# Side-chain replacements in a nanobody against YpuI

The target was the uncharacterized protein YpuI from Bacillus subtilis: MKEAKCERQIHEGKIPNEMGHSIVRAQTQKTGEFLSMVVNTVNDYLNQTTLESLQAELPIEKGYCCDVLSTLRRMAVFCEGGAEACRRLLMQEPFQEARAEKTLYNVYHQCIEEFFMPKKDTWCENSRASYTGVSAIEFYHAVPASLEQLLLPLSAAFLKMREELAHYEASGSSMAPIR

The starting nanobody, numbered sequentially along its chain, was: QLQLVETGGGLVKPGGSLRLSCVVSGFDIIYYIMAWVRQAPGKELEWVSSILAFSGTTYYEDSVKGRFTISTDNAKNTLYLQMSSLKPEDTAVYYCARGPYSPRNVGRRGGHWGQGTQVTVSS

A model of the two together, with the target as the first chain:
Amino acid sequence: MKEAKCERQIHEGKIPNEMGHSIVRAQTQKTGEFLSMVVNTVNDYLNQTTLESLQAELPIEKGYCCDVLSTLRRMAVFCEGGAEACRRLLMQEPFQEARAEKTLYNVYHQCIEEFFMPKKDTWCENSRASYTGVSAIEFYHAVPASLEQLLLPLSAAFLKMREELAHYEASGSSMAPIR
Amino acid sequence: QLQLVETGGGLVKPGGSLRLSCVVSGFDIIYYIMAWVRQAPGKELEWVSSILAFSGTTYYEDSVKGRFTISTDNAKNTLYLQMSSLKPEDTAVYYCARGPYSPRNVGRRGGHWGQGTQVTVSS
């Protein structure tokens, strides 16, 4: 039975390569893997971290610690939703290119841009990151080393993903593009 | 279940080189931050280097910048530390670790660490 499927001949017709389909599908897969990495990395940190453990590393204001942890939890939730949406698209036959483009648009705004503009006053985008090689974000207050070592590499990855997804933020149904 | 196994340590003269390896099983390193930490005799744990395996983005403690290179082979689920221009001050047990380094929480949480490999830099 399995050999019968393997013996099925592939038509070598002059069917054009589905390059556009392949490109959006590849981006959907990479974006899903990125979002899964964010979720795993953030949850791994949060599972080992309490308000008390942060203050033991560096005695910083409790309100700021709470805001940072809340921002991380929020980010993990949105990234998990985006990762699930990508996974569902990749499981569908045929691959729904228009839905994938809409999903990538949503990820750009809900996950990527939100990372650089948190709802709480925790950090802000460092617009000079590409020039200086430092973090793509700046914390409003001093933070423990464990938090820096979490967010420095993540912020660099978010910056690269924002560049890759920029094509989808201007899909005709989006807000005005970036200045 | 989770297992991190370091190898490649040994005795080396000052100015020499070593390459440490950490073979990981039980999770895929591409989804995590991986780190090297070290402990010299009588000293506290010191963070050495980190990598986000997904992107290859790396970070180094100041004293090892330019001498050490962290890398991964994601297909082999393996973390590396290439050490060059070794100094007696680099003598330590080197540990492979998962997650962002937190020296104050290492023993308390039971961390995801290997057993360590000894590096000795001596004339």

All structures and effects on binding described here came from computation rather than measurement.

1. The predicted effect of Tyr31Lys/Ser55Phe/Pro103Lys on binding was positive, and this variant became the working design. In CDR2, Ser55 had lacked a steady partner, whereas Phe55 lay against target Phe34, Ala157, Lys160 and Met161. In CDR1, Lys31 kept target Asn40 and a backbone hydrogen bond to Thr41 but gave up Ser36 and Met37. CDR3 position 103 stayed uninvolved. Covering a largely hydrophobic patch with the new ring seemed the likeliest benefit, though no replacement was isolated.

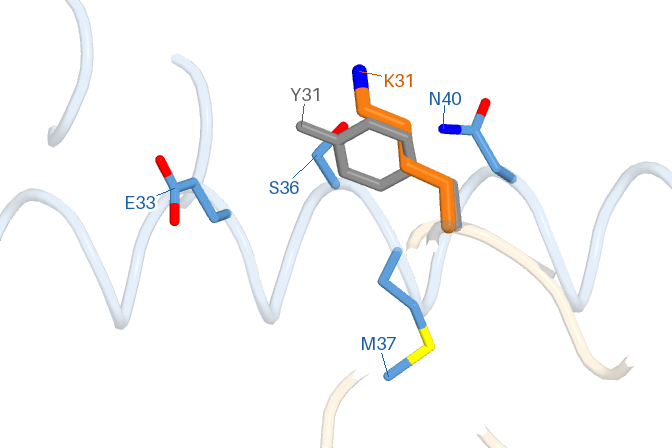
Tyr31Lys is shown with the old side chain in gray, the new one in orange, and target Glu33, Ser36, Met37 and Asn40 in blue. Dashes in these pictures mark polar contacts in a single prediction; a bond that most other predictions lack is treated as absent in the text.

2. The Ser102Gly/Gly110Ser variant showed essentially unchanged predicted binding and was not kept. In CDR3, position 102 exchanged its hydrogen bond to target Glu57 for a backbone bond to Gln149, while Ser110 bonded to target Gln48. Binder Tyr101 took over from Pro100 against target Tyr45, so gains and losses apparently cancelled.

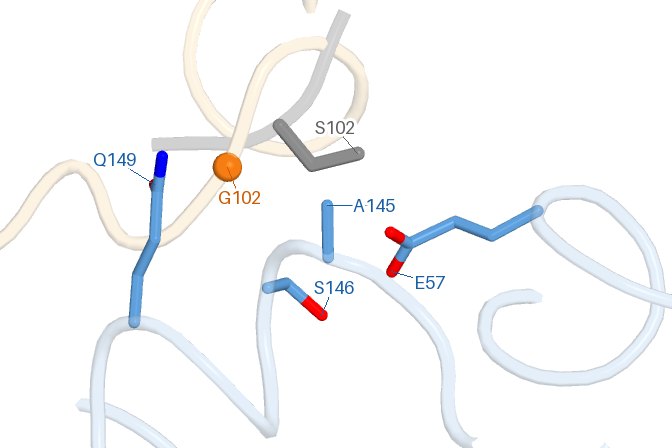
Ser102Gly is shown with target Glu57, Ala145, Ser146 and Gln149.

3. With Lys31Tyr/Phe55Val, the modelled affinity fell, and the working design stood. Val55 reached target Ala157 and Lys160 but not Phe34 or Met161, plausibly because it was too short to span the patch. Tyr31 moved onto target Met37, leaving Asn40 and Thr41. Either loss could have mattered.

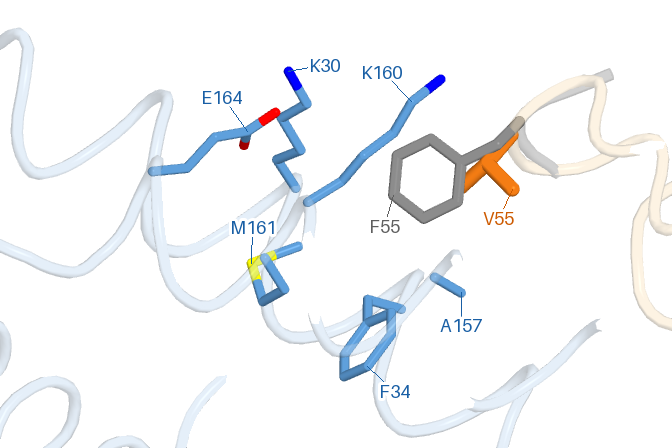
Phe55Val is shown with target Phe34, Ala157, Lys160 and Met161.

4. The computed effect of Pro100Leu/Ser102Gly on binding was negative, and the pair was dropped. Leu100 retained target Gln149 and Leu150 but lost Tyr45, and Gly102 gave up the bond to target Glu57. New hydrogen bonds from binder Arg104 apparently did not compensate. Removing a proline while adding a glycine may have loosened CDR3.

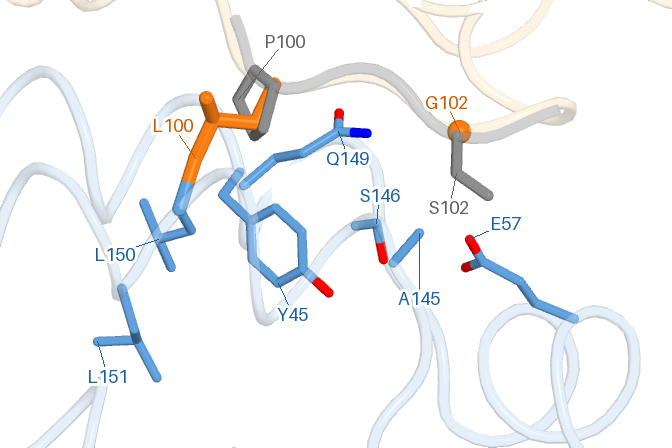
Pro100Leu/Ser102Gly is shown with target Tyr45, Glu57, Gln149 and Leu150.

5. The Phe55Glu/Arg98Asn/Tyr101His variant showed greatly reduced predicted binding and was discarded. Glu55 touched only target Ala156 and Ala157, and its carboxylate was presumably a poor substitute for an aromatic ring. In CDR3, Asn98 reduced the salt bridge with target Asp44 to a hydrogen bond, and His101 lost the backbone bond to target Gln149.

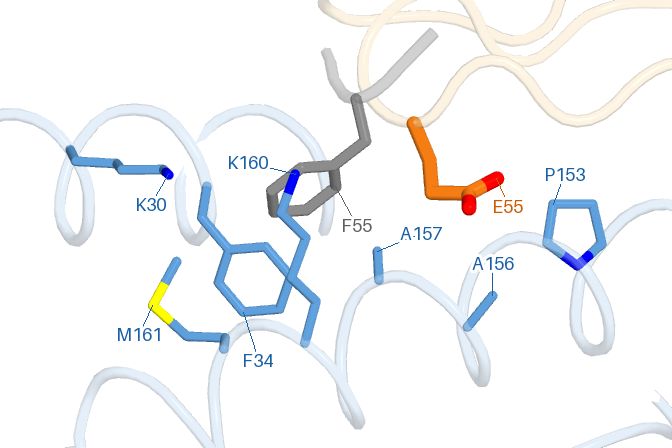
Phe55Glu is shown with target Phe34, Ala156, Ala157, Lys160 and Met161.

6. With Arg104Tyr/Asn105Thr/Gly110Tyr, the predicted affinity rose, and these CDR3 replacements entered the working design. Arg104 had contacted target Glu57 and bonded to its backbone, whereas Tyr104 rested across Ala56 and Glu57 of the target. Thr105 drew back from target Glu57, and Tyr110, like the glycine, only grazed target Gln48. The ring may have offered a useful flat surface, but these modest changes did not clearly explain the gain.

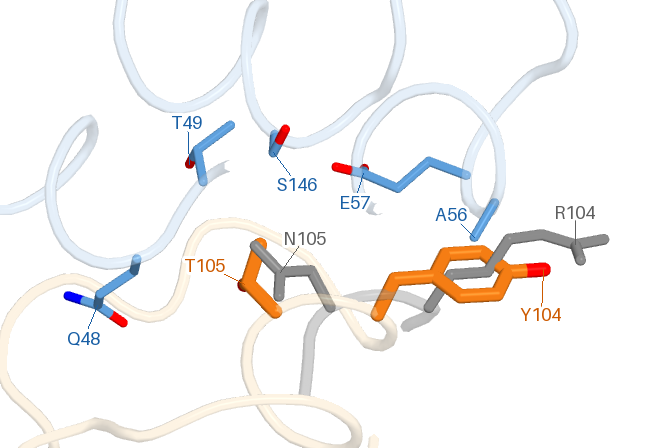
Arg104Tyr/Asn105Thr is shown with target Ala56, Glu57 and Ser146.

7. Tyr59Trp/Tyr101Val had a negative effect on modelled binding and was not adopted. In CDR2, Trp59 covered target Leu152 and Pro153 just as tyrosine had, and Val101 made a backbone bond to target Gln149. The cost may have lain elsewhere, since binder Lys31 lost target Asn40 and Thr41, and binder Leu52 lost target Pro153.

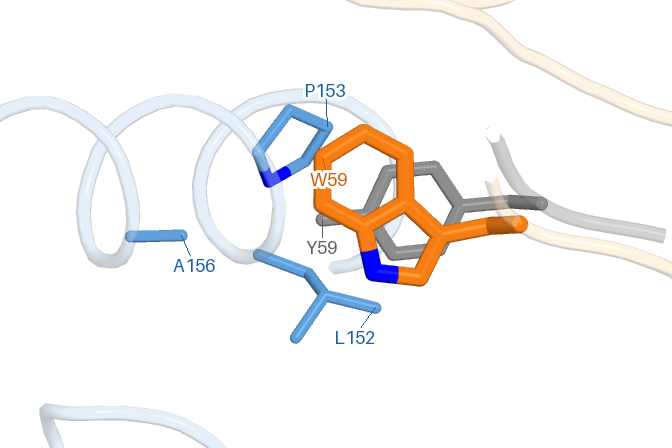
Tyr59Trp is shown with target Leu152, Pro153 and Ala156.

8. The Gly56Asp/Thr57Ile variant showed improved predicted binding and became the working design. In CDR2, Thr57 had only brushed target Lys160, whereas Ile57 settled against Ala156, Ala157 and Lys160 on that helix. Binder Phe55 also reached target Lys30. Asp56 found no steady partner, so the gain probably came from isoleucine extending the hydrophobic surface, although an effect of aspartate on loop shape could not be excluded.

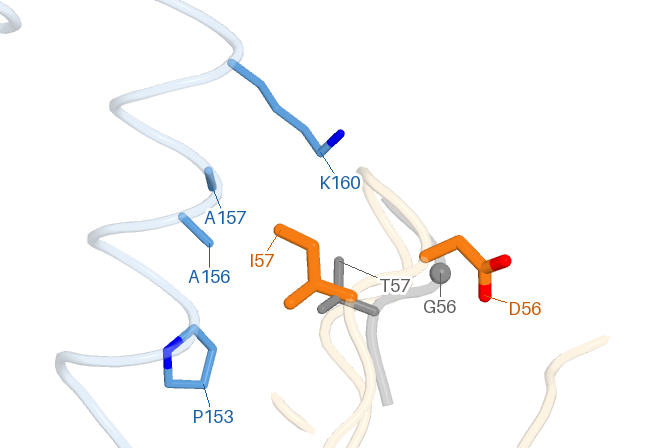
Gly56Asp/Thr57Ile is shown with target Pro153, Ala156, Ala157 and Lys160.

9. With Lys31Tyr/Leu52Asn/Arg108Leu, the computed affinity fell sharply, and the variant was rejected. Leu52 in CDR2 had sat against target Met37 and Pro153, a nonpolar surface that Asn52 scarcely reached and probably did not suit. Tyr31 traded target Asn40 and Thr41 for Glu33 and Met37, while binder position 108 remained out of contact. The nanobody shifted, and its Ile33 lost target Leu150 and Pro153.

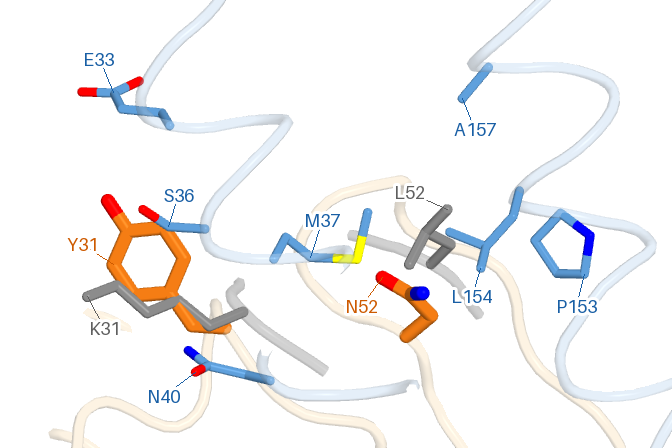
Lys31Tyr/Leu52Asn is shown with target Glu33, Met37, Asn40 and Pro153.

10. The predicted effect of Lys31Ser/Tyr59Phe/Tyr101Asn on binding was negative, so the working design stayed. Ser31 preserved the lysine's contacts. Phe59, lacking the hydroxyl, lost the hydrogen bond to the backbone of target Leu152 and the packing there, keeping only Pro153. Asn101 lost the backbone bond to target Gln149. Those missing bonds offered the simplest explanation.

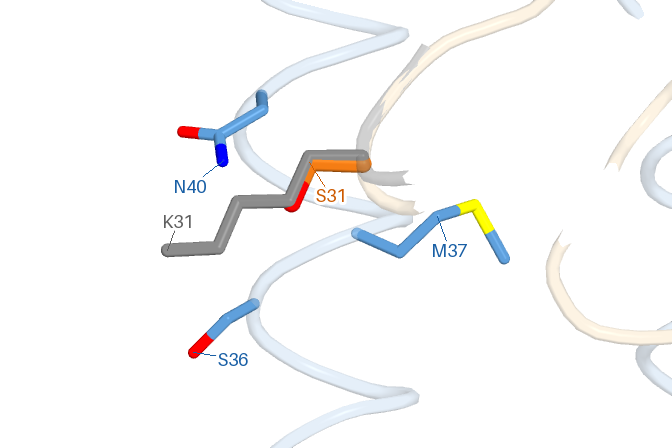
Lys31Ser is shown with target Ser36, Met37 and Asn40.

11. The Phe54His/Phe55Lys/Pro100Tyr variant showed greatly reduced predicted binding and was discarded. It could not be placed reliably on the target, so its contacts were uninterpretable. Binder Phe54 had covered target Lys30, Glu33, Phe34 and Met37, beside the patch under binder Phe55. Making both positions polar while enlarging position 100 probably disrupted the hydrophobic center of the interface.

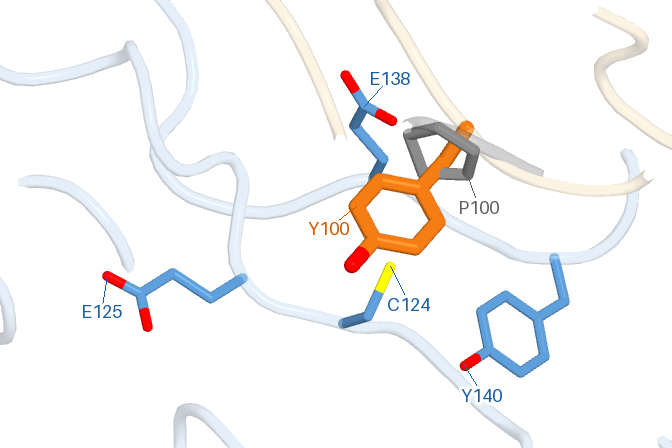
Pro100Tyr is shown with the old binder overlaid on the new pose, alongside target Cys124, Glu125, Glu138 and Tyr140.

12. With Ser102Gly/Tyr104Pro, the modelled affinity stayed about where it was, and neither replacement was kept. As in step 2, Gly102 bonded to target Gln149 instead of Glu57, and binder Tyr101 replaced Pro100 against target Tyr45. Pro104 abandoned target Ala56 and Glu57, suggesting that the tyrosine's packing was dispensable or offset by the rearranged loop.

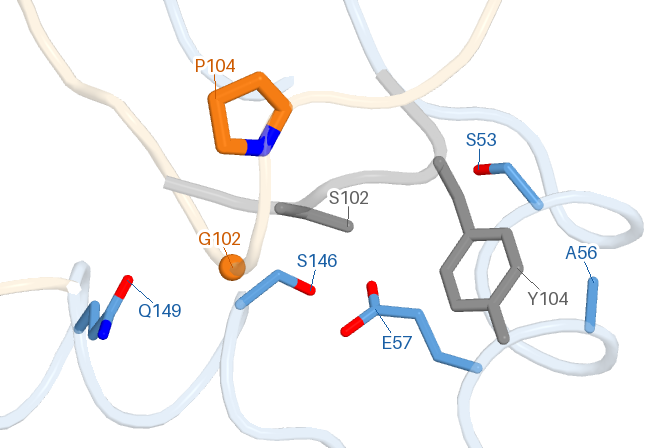
Ser102Gly/Tyr104Pro is shown with target Ala56, Glu57, Ser146 and Gln149.

13. Lys31Thr/Arg108His had a negative effect on computed binding and was set aside. Thr31 held the backbone bond to target Thr41 but no longer leaned on Asn40, and binder position 108 had no steady contact before or after. The branched threonine may have fitted less well, though the lost positive charges could also have contributed.

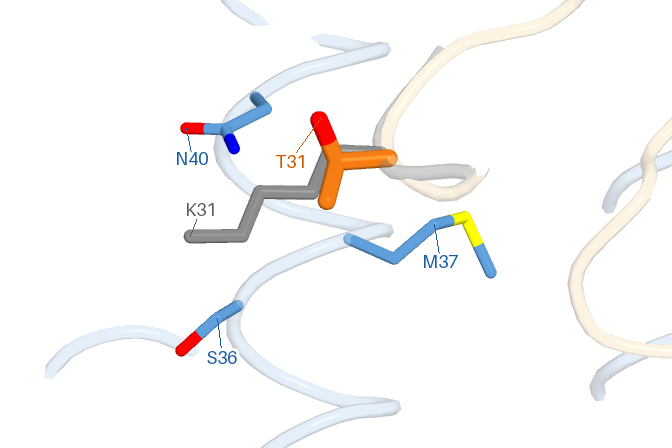
Lys31Thr is shown with target Ser36, Met37 and Asn40.

14. The Arg98His/Arg108Thr/Arg109Lys variant showed reduced predicted binding and was dropped. His98, shorter than arginine and mostly uncharged, hardly reached target Asp44. Binder position 108 remained free, and Lys109 lost only a glancing contact with target Gln48, so the broken salt bridge was the most likely cause.

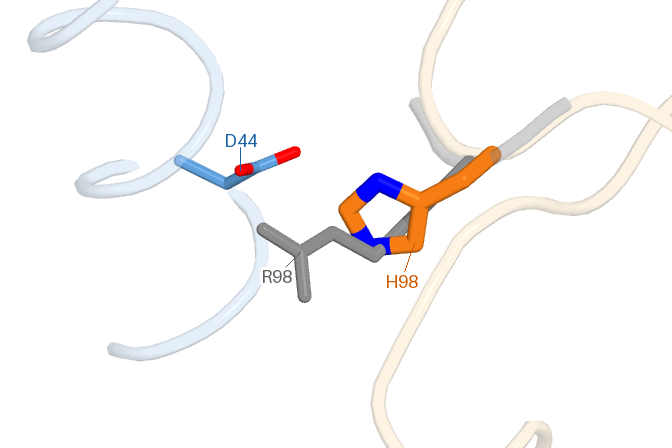
Arg98His is shown with target Asp44.

15. With Lys31Tyr/Phe55Ser/Ser102Gly, the predicted affinity fell slightly, and the working design was retained. Ser55 kept only target Ala157 and a backbone bond to Lys160, and Tyr31 moved from target Asn40 to Glu33 and Met37. New hydrogen bonds from binder Gly99, Tyr101 and Gly102 to target Gln48, Asp44 and Gln149, respectively, may have cushioned the loss of the ring.

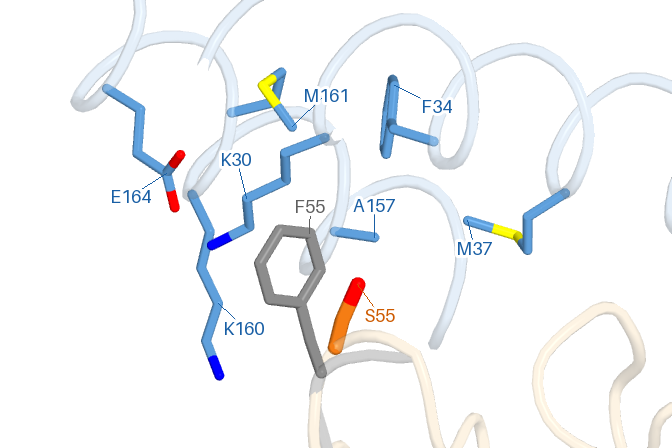
Phe55Ser is shown with target Lys30, Phe34, Ala157, Lys160 and Met161.

16. The computed effect of Phe55Glu/Tyr104Ser on binding was strongly negative, and the pair was rejected. No dependable binding arrangement emerged. The step removed the rings that had covered the target's Phe34 patch and its Ala56 and Glu57. Together with step 5, it suggested that glutamate was poorly tolerated at binder position 55, although neither step tested it alone.

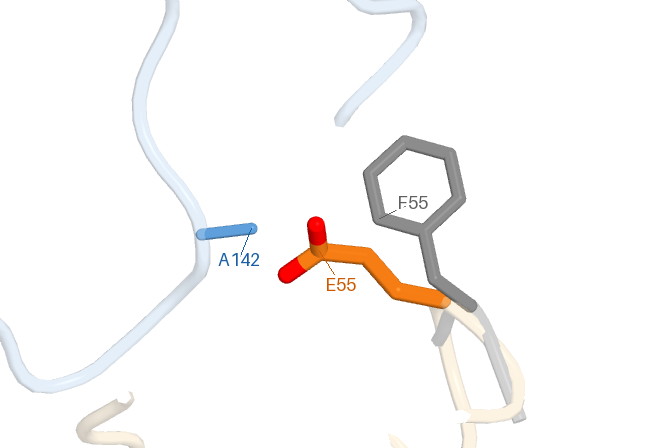
Phe55Glu is shown with the old binder overlaid on the new pose, alongside target Ala142.

17. The Tyr32His/Ile33Gln/Leu52Ile variant showed much weaker modelled binding and was discarded. His32 still met target Asn40 and Asp44, and Ile52 kept target Met37 and Pro153 while adding Leu154. Gln33, however, lost the close fit of isoleucine against target Thr41, Leu150 and Pro153. A polar amide at that largely nonpolar CDR1 contact was the leading suspect.

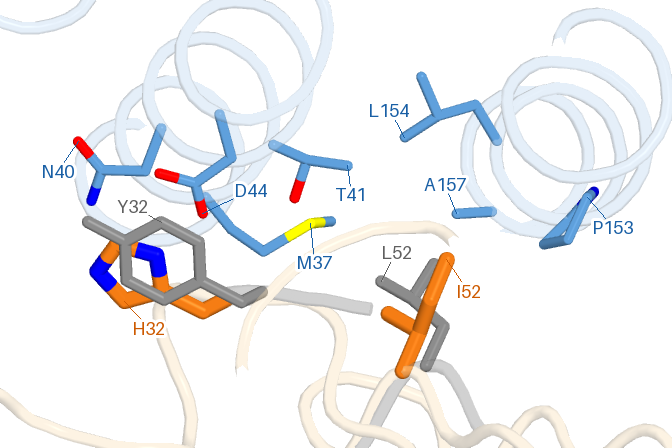
Tyr32His/Leu52Ile is shown with target Met37, Asn40, Asp44, Pro153 and Leu154.

18. With Leu52Trp/Pro100Phe, the predicted affinity fell steeply, and the variant was not kept. Both rings retained the old partners, with Trp52 adding target Leu154 and Phe100 adding target Thr41. Yet the nanobody moved, its Lys31 losing target Asn40 and Thr41 and its Ile33 also leaving Thr41. The extra bulk may have levered CDR1 away.

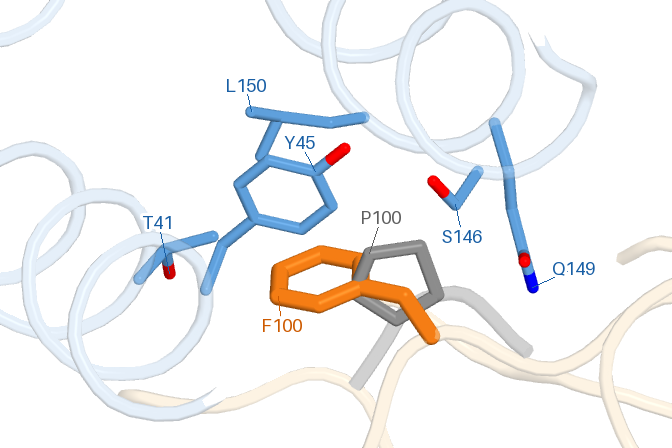
Pro100Phe is shown with target Thr41, Tyr45, Gln149 and Leu150.

19. The predicted effect of Pro100Ile/Tyr104Ser/Arg109Asn on binding was about neutral, leaving the working design unchanged. Ile100 kept target Gln149 and Leu150 and exchanged Tyr45 for Ser146. Ser104 and Asn109 hydrogen-bonded to target Glu57 and Gln48, respectively, and binder Arg108 formed a salt bridge with that glutamate. These gains apparently balanced the losses, including the bond from binder Tyr59 to target Leu152.

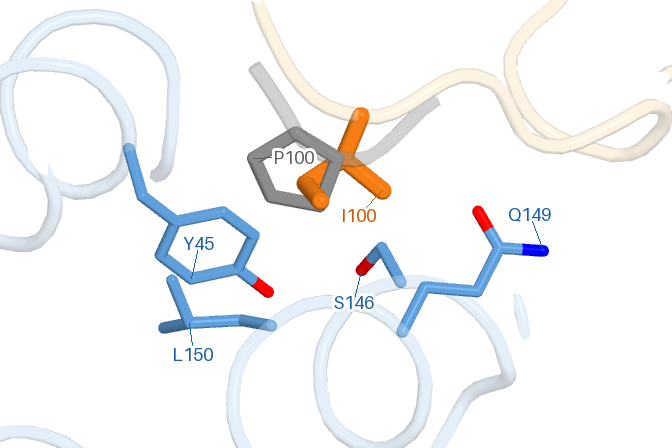
Pro100Ile is shown with target Tyr45, Ser146, Gln149 and Leu150.

The best design was the one reached in step 8, combining Tyr31Lys/Ser55Phe/Pro103Lys, Arg104Tyr/Asn105Thr/Gly110Tyr and Gly56Asp/Thr57Ile. Its interface was modelled with confidence, and its predicted binding was far better than that of the starting nanobody.

Its sequence was: QLQLVETGGGLVKPGGSLRLSCVVSGFDIIKYIMAWVRQAPGKELEWVSSILAFFDITYYEDSVKGRFTISTDNAKNTLYLQMSSLKPEDTAVYYCARGPYSKYTVGRRYGHWGQGTQVTVSS

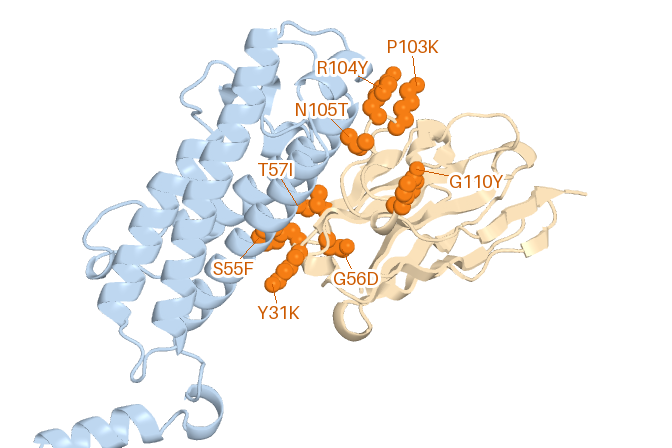
The final complex is shown with the target in pale blue, the binder in pale orange, and side chains that differ from the start as orange spheres.

Overall, the predictions favored a hydrophobic CDR2 laid across the target helices bearing Phe34, Met37, Pro153, Ala157 and Met161. On the binder, that meant phenylalanines at 54 and 55, medium-sized aliphatic side chains at 52 and 57, and support from Ile33 in CDR1. Around this center they favored specific polar contacts, chiefly Arg98 paired with target Asp44 and the Tyr59 hydroxyl bonded to the backbone of target Leu152. Lysine was preferred at binder position 31, beside target Asn40 and Thr41, though it was never varied alone.

In CDR3, Pro100 suited the surface at target Tyr45, Gln149 and Leu150, and isoleucine was tolerated in one combination. Binder positions 102 and 104 were more forgiving when the loop found other contacts. The predictions disfavored combinations that put charge at 55, polar residues at 33, 52 or 54, or bulky rings at 52 or 100, as well as those that removed the arginine at 98. Because replacements always came in groups, each of these preferences remained an inference.